# Fitting a helical minibinder to a subunit of DNA polymerase V

An exposed protein surface that mixes greasy side chains with charged loops sets a binder an awkward problem. It has to cover the hydrophobic parts while finding partners for any polar groups it cuts off from water. Here that surface belonged to the autoproteolytic subunit of bacterial DNA polymerase V, an error-prone translesion polymerase.

Target sequence: MYSESIQDIYQPHHKNALSSENQHPVSSGFPSPADNYTEQTLDLNQQLIRHPSSSFLMRVQGDSMDNAGIHDGDLLVVDRAIQPEPGKVVIAAINGDLTVKRLTLYQGQFWLTPENPRYRPVPLNEFNDSFVWGVVVHVIHSL

Starting binder, 63 residues: MPFTKKELIRQLEIIEERMEKNREEYEREKKKGGESAEWAEFIVRNNQKMYEWLLKELEKLKQ

Structure prediction before any mutation:
């Protein structure tokens, strides 16, 4: 059994991310008190989620990525529309369980590599039951 | 991992579209050989495993 996994999985709200952008007032060149107040809002879904229909929020359980700054209890933004590449932090399936690892390429072999020396890399080949499920694009760490 | 049936069906639709494009790319790249062929093969293999995993998860929800 792997010592860490994904604890919770959430979908972001899909259709609320853009509605507030359409509320900008029209300026006619005469400043008013309303013109000094920006109507900009910051929607975190809009800022963090590039592909809403392929994105998920996932809670980390465990410490296998501590040296990458990803800690137990962190929230990850995962995008399944992004093609995985070496160097990216990914959500991987290992024997059917989802976990977080770094995708690495070493001597022509792709690996799921932890960022913690207590844990061992898992190869990505046709002989084992492991694959990249999605690419991690953000980590949200609570203080 | 608990996915809803709706989520799994949506993900299957996404992966099916991607798999077709990636297989076409692999057929072009494998004629070249080398690193580009290895990368394209990895992507095709990974997508197939993901597709099979999604199908298995969907079957679990029909139990």
């Amino acid at each position: 059994m792997y010592s860490e996994s994904i604890q919770d999985i959430y979908q972001p709200h899909h259709k609320n991310a853009l509605s507030s952008e359409n509320q900008h007032p029209v300026s006619s060149g005469f400043p008013s008190p309303a013109d000094n107040y920006t109507e900009q809002t910051l929607d975190l879904n809009q800022q963090l989620i590039r592909h809403p229909s392929s994105s998920f929020l996932m809670r980390v359980q465990g410490d296998s990525m501590d040296n990458a700054g990803i800690h137990d209890g962190d929230l990850l933004v995962v995008d399944r529309a992004i093609q995985p590449e070496p160097g990216k932090v990914v959500i991987a399936a290992i024997n059917g369980d989802l976990t977080v690892k770094r995708l690495t390429l070493y001597q022509g072999q792709f690996w799921l590599t932890p960022e913690n020396p207590r844990y061992r890399p898992v190869p990505l080949n046709e002989f084992n039951d492991s694959f990249v499920w999605g690419v991690v694009v953000h980590v949200i760490h609570s203080l | 991992m608990p996915f809803t049936k709706k989520e799994l069906i949506r993900q299957l639709e996404i992966i099916e579209e991607r798999m077709e494009k990636n297989r076409e790319e692999y057929e072009r790249e494998k004629k070249k050989g080398g690193e580009s062929a290895e990368w394209a093969e990895f992507i095709v293999r990974n997508n197939q495993k993901m597709y099979e995993w999604l199908l298995k998860e969907l079957e679990k929800l029909k139990q």

All structures and effects on binding were computed, not measured, and they may be mistaken. Each mutant was built from and compared with the reference, meaning the best design up to that point. Substitutions always refer to the binder.

## Helix 2 and the hydrophobic strands

F42I changed a residue on the binder's second helix that lay against the target's L103, F110 and L124. Modelled in complex with the target, the mutant was seemingly a weaker binder. Isoleucine kept F110 and L124 but not L103, which the binder's W39 picked up. A short, branched side chain probably covered this patch less well than a flat ring.

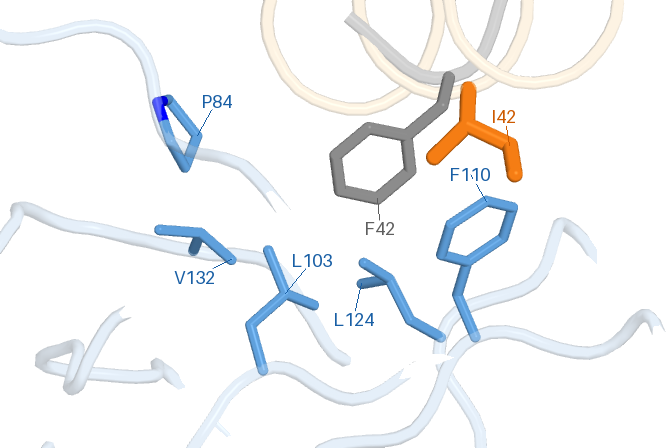
F42I beside the target's L103, F110 and L124, with the old side chain gray, the new one orange and target residues blue. Here and below, any dashes link polar atoms that lie close in one sampled model; the description keeps to bonds found in a majority of the models.

F42Y added a hydroxyl to the ring that met those same residues. Predicted affinity turned out lower. Tyrosine also lost L103, and its hydroxyl gained no hydrogen bond, so it may have been a liability in such nonpolar surroundings.

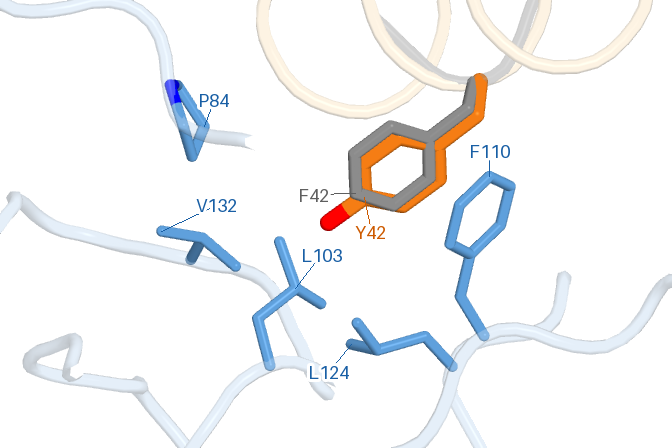
F42Y with the target's P84, L103, F110, L124 and V132.

I14Q/M50A altered both helices. I14 had only grazed the target's S53 and S54, while M50 rested on its F131 and W133. This mutant was predicted to associate more readily and became the reference. Q14 hydrogen-bonded to the side chain and backbone of target S53, replacing a bond from binder R10. A50 kept only F131, and binder W53 gained a bond to the backbone of target G96. Better polar pairing or relief of crowding could each explain the gain, and the substitutions were not tested separately.

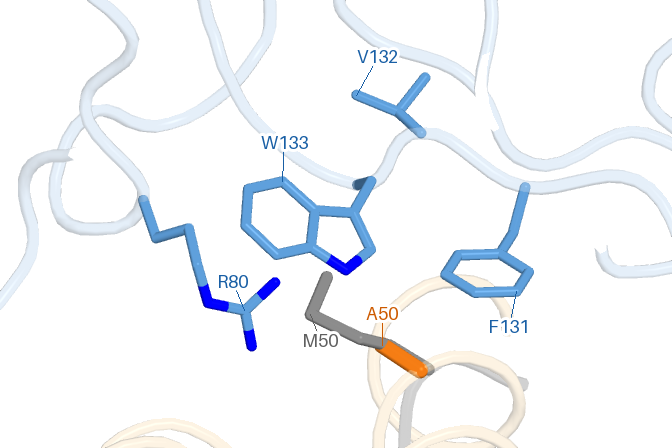
M50A with the target's R80, F131, V132 and W133.

Q14F/F42W put large aromatics in place of the glutamine bonded to target S53 and the phenylalanine now touching target F110 and L124. The mutant was expected to fall short of the reference. F14 met the target's S54, R80 and A81 but could not keep the hydrogen bonds, while W42 shifted from L124 toward P84 and V132. Either the lost bonds or the bulkier ring could have been responsible.

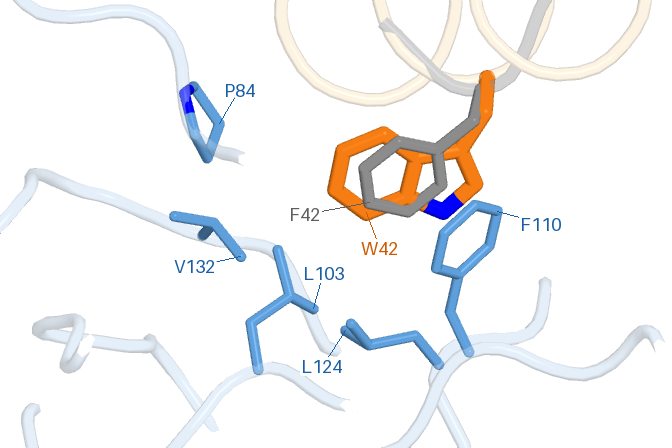
F42W among the target's P84, L103, F110, L124 and V132.

## The polar rim

E7N/I43F replaced a glutamate lying against the target's Q11 and F56 and an isoleucine against its Q83 and P84. The modelled mutant seemed no different as a binder, and the reference stood. Both new residues kept their predecessors' neighbours. N7 added a hydrogen bond to target Q11 while binder Q14 lost its bond to the S53 backbone, so small effects may have cancelled.

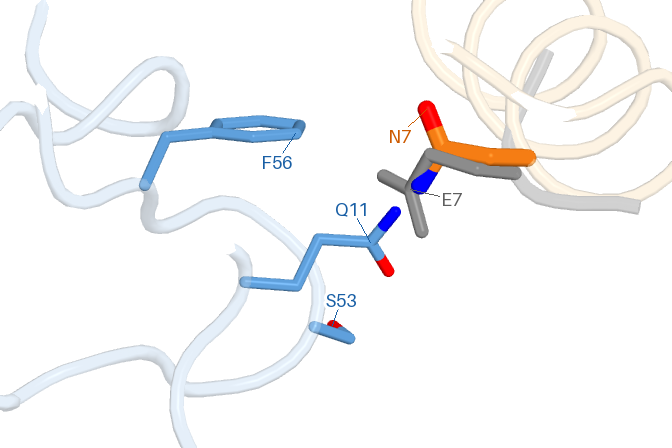
E7N near the target's Q11, S53 and F56.

R45M removed an arginine that formed a salt bridge with target E126. Predicted affinity was essentially unchanged, and the substitution was not kept. Methionine lay along the target's N125 and E126, and this wider contact plausibly made up for the lost charge pair.

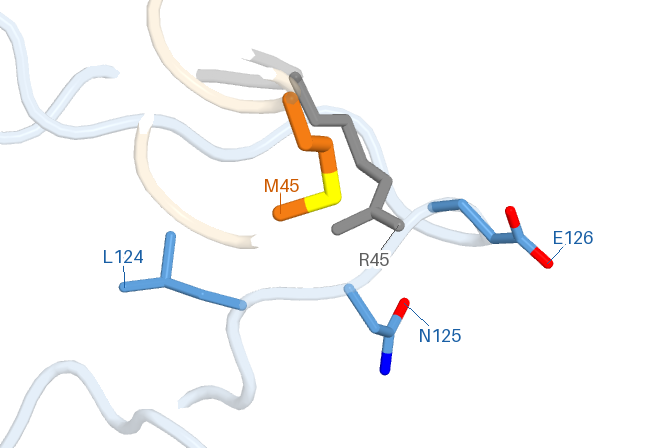
R45M beside the target's L124, N125 and E126.

E52R reversed the charge of a helix 2 residue with no lasting target contact. The mutant was predicted to associate more readily and took over as the reference. R52 only brushed target D129, but that loop also carries E126, so a more favourable electrostatic environment is a reasonable guess. Elsewhere, binder F42 regained target L103, and binder Q14 replaced binder Q11 as a hydrogen-bond partner of target R80.

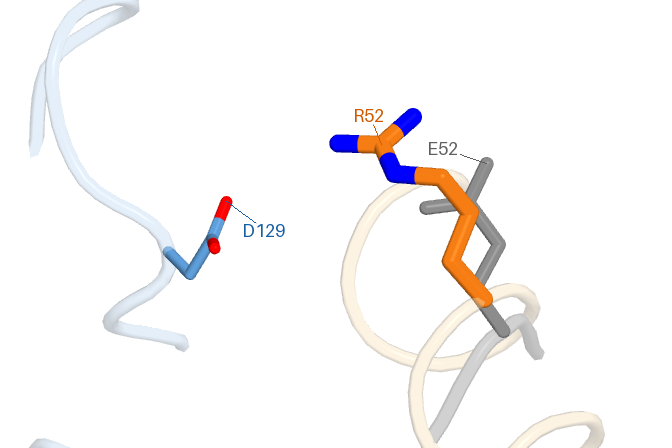
E52R near the target's D129.

Q14N/K49L changed two hydrogen-bonding residues. Q14 had bridged the target's S53 backbone and R80. K49 had bonded to the backbone of its N125, N128 and S130 and to the N128 side chain, while touching D129 and F131. The mutant was expected to fall far short of the reference. N14, shorter by a methylene, made no stable contact, and L49 retained only F131. Leucine has nothing to offer a loop's carbonyls, which probably mattered, although the loss at position 14 may have contributed as well.

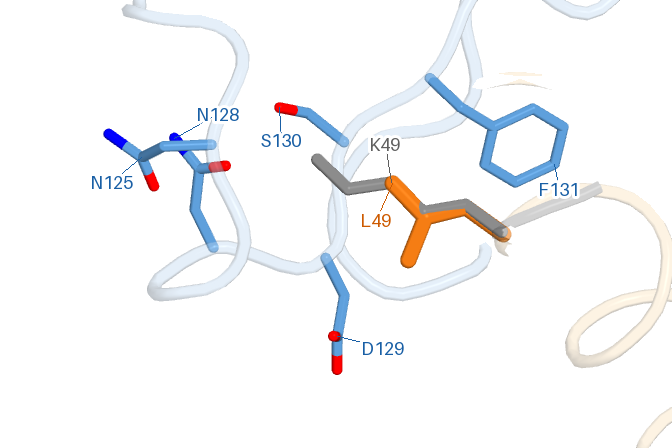
K49L with the target's N125, N128, D129, S130 and F131.

## The binder's N-terminal end and the surface around target W133

F3A removed a ring that nestled among the target's I9, F56, L98 and W133. In the modelled complex, the mutant appeared to bind more weakly. Alanine held none of these contacts, and nearby binder E7 lost target F56. Although it sat in a loop, F3 apparently anchored this end of the binder.

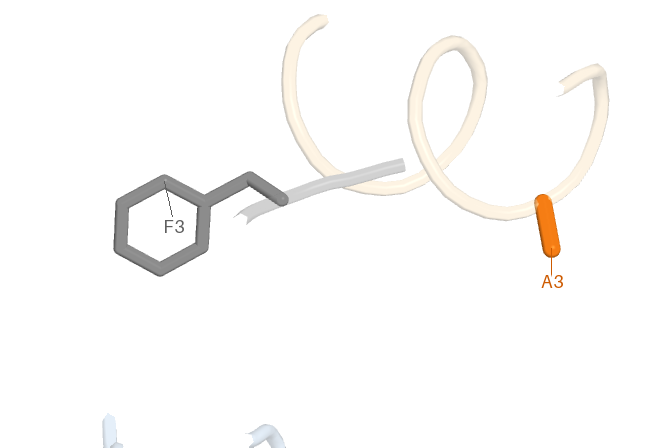
F3A, with the old binder laid onto the new pose and no target residue near enough to be drawn.

Q11E put a negative charge on the binder's glutamine that leaned against target R80. Computed affinity came out lower. E11 did form a salt bridge with R80 and also touched target F56, but binder Q14 lost its bond to R80 and binder E7 its contact with F56. The new pair may simply have displaced an existing interaction, while adding the cost of partly burying a carboxylate.

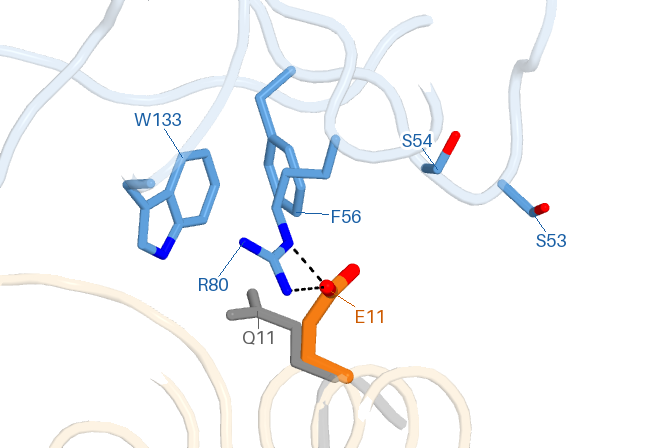
Q11E among the target's S53, S54, F56, R80 and W133.

A50W placed the largest side chain where alanine touched only target F131. The mutant was predicted to associate less readily than the reference. Tryptophan reached the target's R80, F131 and W133, yet binder I43 came away from target P84. I would read this as bulk propping the helix off the surface, which also fits the earlier gain when M50 was trimmed alongside I14Q.

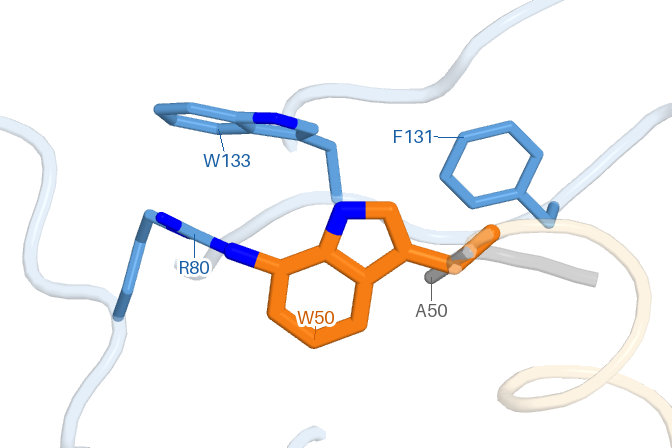
A50W against the target's R80, F131 and W133.

E7Q neutralized the glutamate that now hydrogen-bonded to target Q11 and touched target F56. The mutant was expected to roughly equal the reference and was not retained. Glutamine kept the bond and let go of F56. Taken with E7N/I43F, this suggested that position 7 did not need a charge.

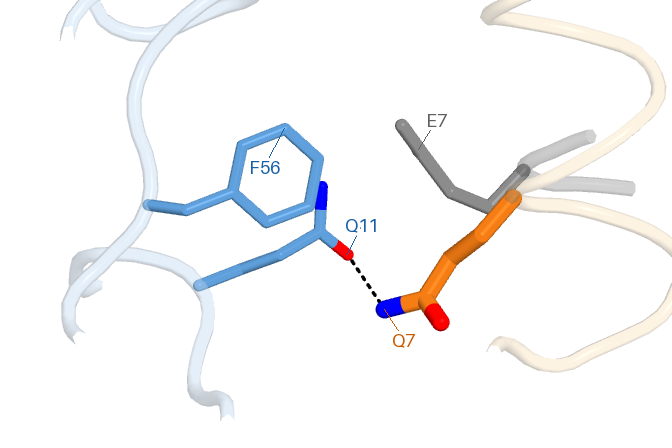
E7Q beside the target's Q11 and F56.

## Along helix 2 and across to helix 1

E38P/R52E replaced a glutamate that skimmed the target's G108 and F110, and reverted the arginine near its D129. The modelled mutant was seemingly a weaker binder. Neither new residue held a contact, and binder K49 lost its hold on target D129 and the N128 side chain. The reversion undid a substitution that had helped on its own, and proline can distort a helix, so both were plausible causes.

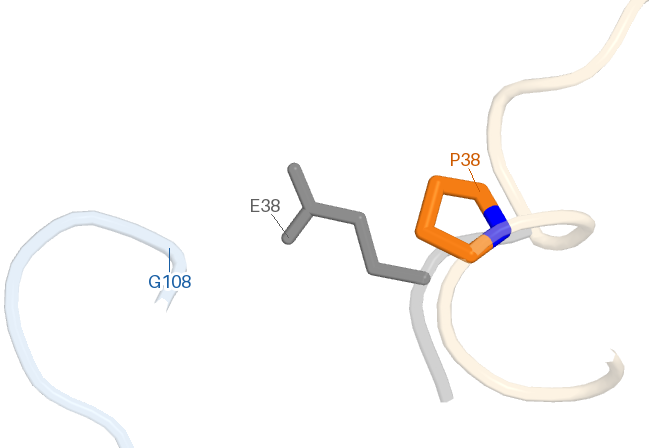
E38P near the target's G108.

N46Y replaced an asparagine that sat against the target's F131 and V132 and hydrogen-bonded to the V132 backbone. Predicted affinity fell steeply. The mutant could not be placed reliably on the target, so there were no new contacts to interpret. Most likely the ring had no room where a small amide had paired with the strand.

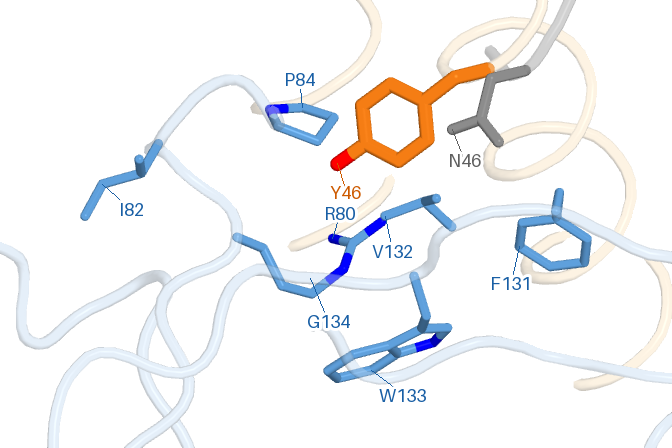
N46Y with the target's R80, P84, F131, V132 and W133.

P2M/R18K changed a proline touching target I9 and an arginine bonded to the backbone of target R80. The mutant was predicted to associate more readily and became the reference. M2 made no consistent contact in this model, K18 preserved the backbone bond, and binder F42 added target P84. These modest shifts did not clearly explain the gain or show which substitution produced it.

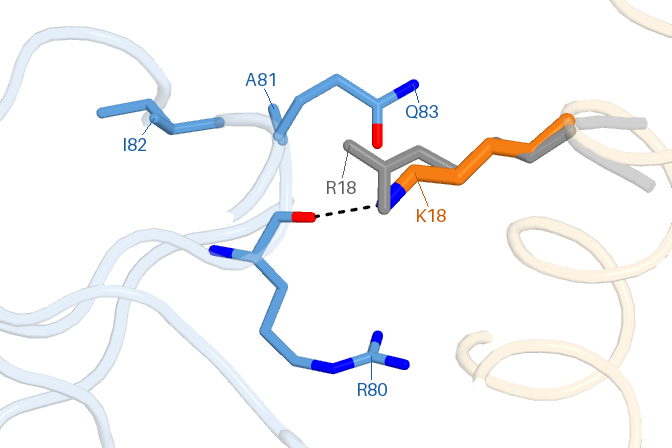
R18K beside the target's R80, A81, I82 and Q83.

R45M was then made in this newer background, where the arginine touched target E126 without forming a salt bridge. The mutant was expected to surpass the reference and was carried forward. As before, methionine lay along the target's N125 and E126. This time there was no charge pair to give up, which may be why a previously neutral substitution paid off.

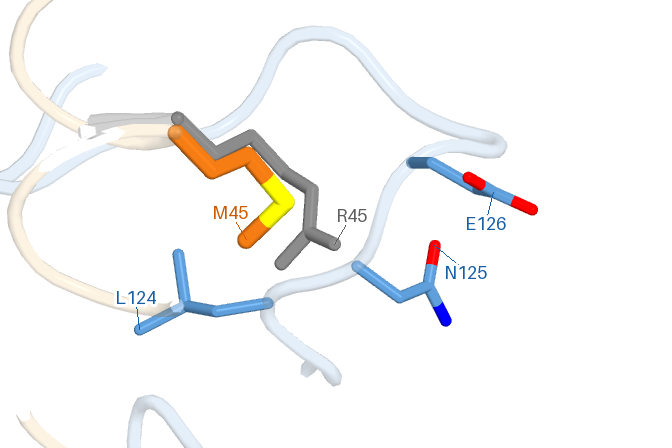
R45M with the target's L124, N125 and E126.

## The contacts around target P84 and G108

R10G/E38H replaced an arginine that lay against target S53 and bonded to its backbone, together with the glutamate touching target G108. Modelled with the target, the mutant appeared to bind less well. H38 bonded to the G108 backbone and met target F110, but G10 touched nothing, and binder W39 lost its bond to the backbone of target P84. Glycine may also have loosened helix 1, though the blame could not be assigned to it alone.

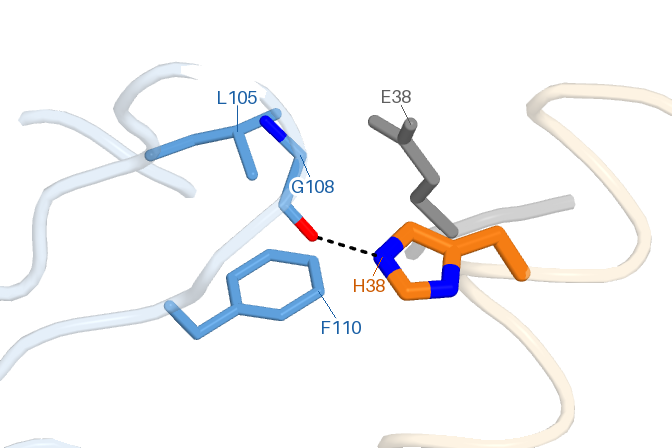
E38H near the target's L105, G108 and F110.

I43L moved the branch point of a side chain resting on target P84. Predicted affinity turned out lower. Leucine touched both Q83 and P84, while binder W39 shifted from Q83 toward E85 and P86 and gave up its bond to the P84 backbone. Disturbing this neighbour may have cost more than the added contact returned. Size alone was an unlikely cause, since phenylalanine had been tolerated here alongside E7N.

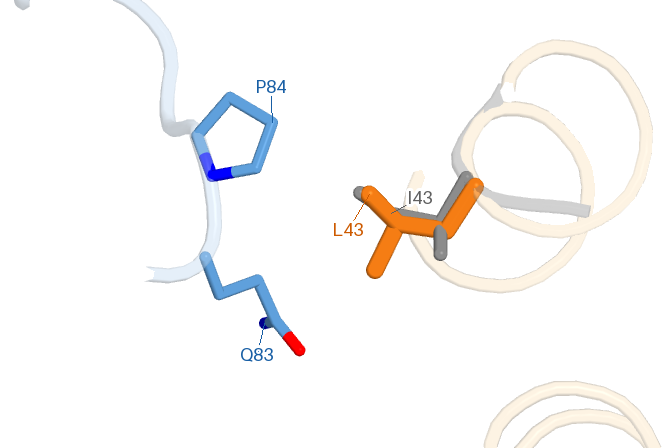
I43L beside the target's Q83 and P84.

## What the target asks of a binder

The best design carried P2M/I14Q/R18K/R45M/M50A/E52R. It was predicted to bind far better than the starting design, and its interface was modelled with confidence.

Final sequence: MMFTKKELIRQLEQIEEKMEKNREEYEREKKKGGESAEWAEFIVMNNQKAYRWLLKELEKLKQ

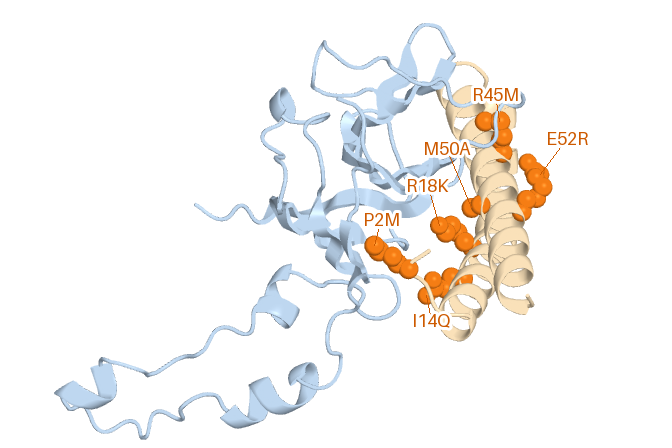
The whole final complex, with the target pale blue, the binder pale orange and side chains that differ from the start as orange spheres.

The predictions favoured phenylalanine at binder position 3, against the target's I9, F56, L98 and W133, and at 42, against its P84, L103, F110 and L124. Between these anchors they favoured polar side chains that reach the target's backbone: asparagine at 46 for V132 and, on the evidence of paired substitutions, lysine at 49 for the N125 to S130 loop and glutamine at 14 for S53. Position 50 did better small than bulky, 52 did better positive near target D129, and methionine suited 45 once no salt bridge was at stake. Position 7 accepted neutral amides.

The models argued against large rings at 46 and 50, a carboxylate at 11, leucine at 43, and stripping side chains from the hydrophobic anchors or backbone bonds. Several mutants gained contacts and were still predicted to bind less well, so a new contact is best judged together with what its neighbours have to give up.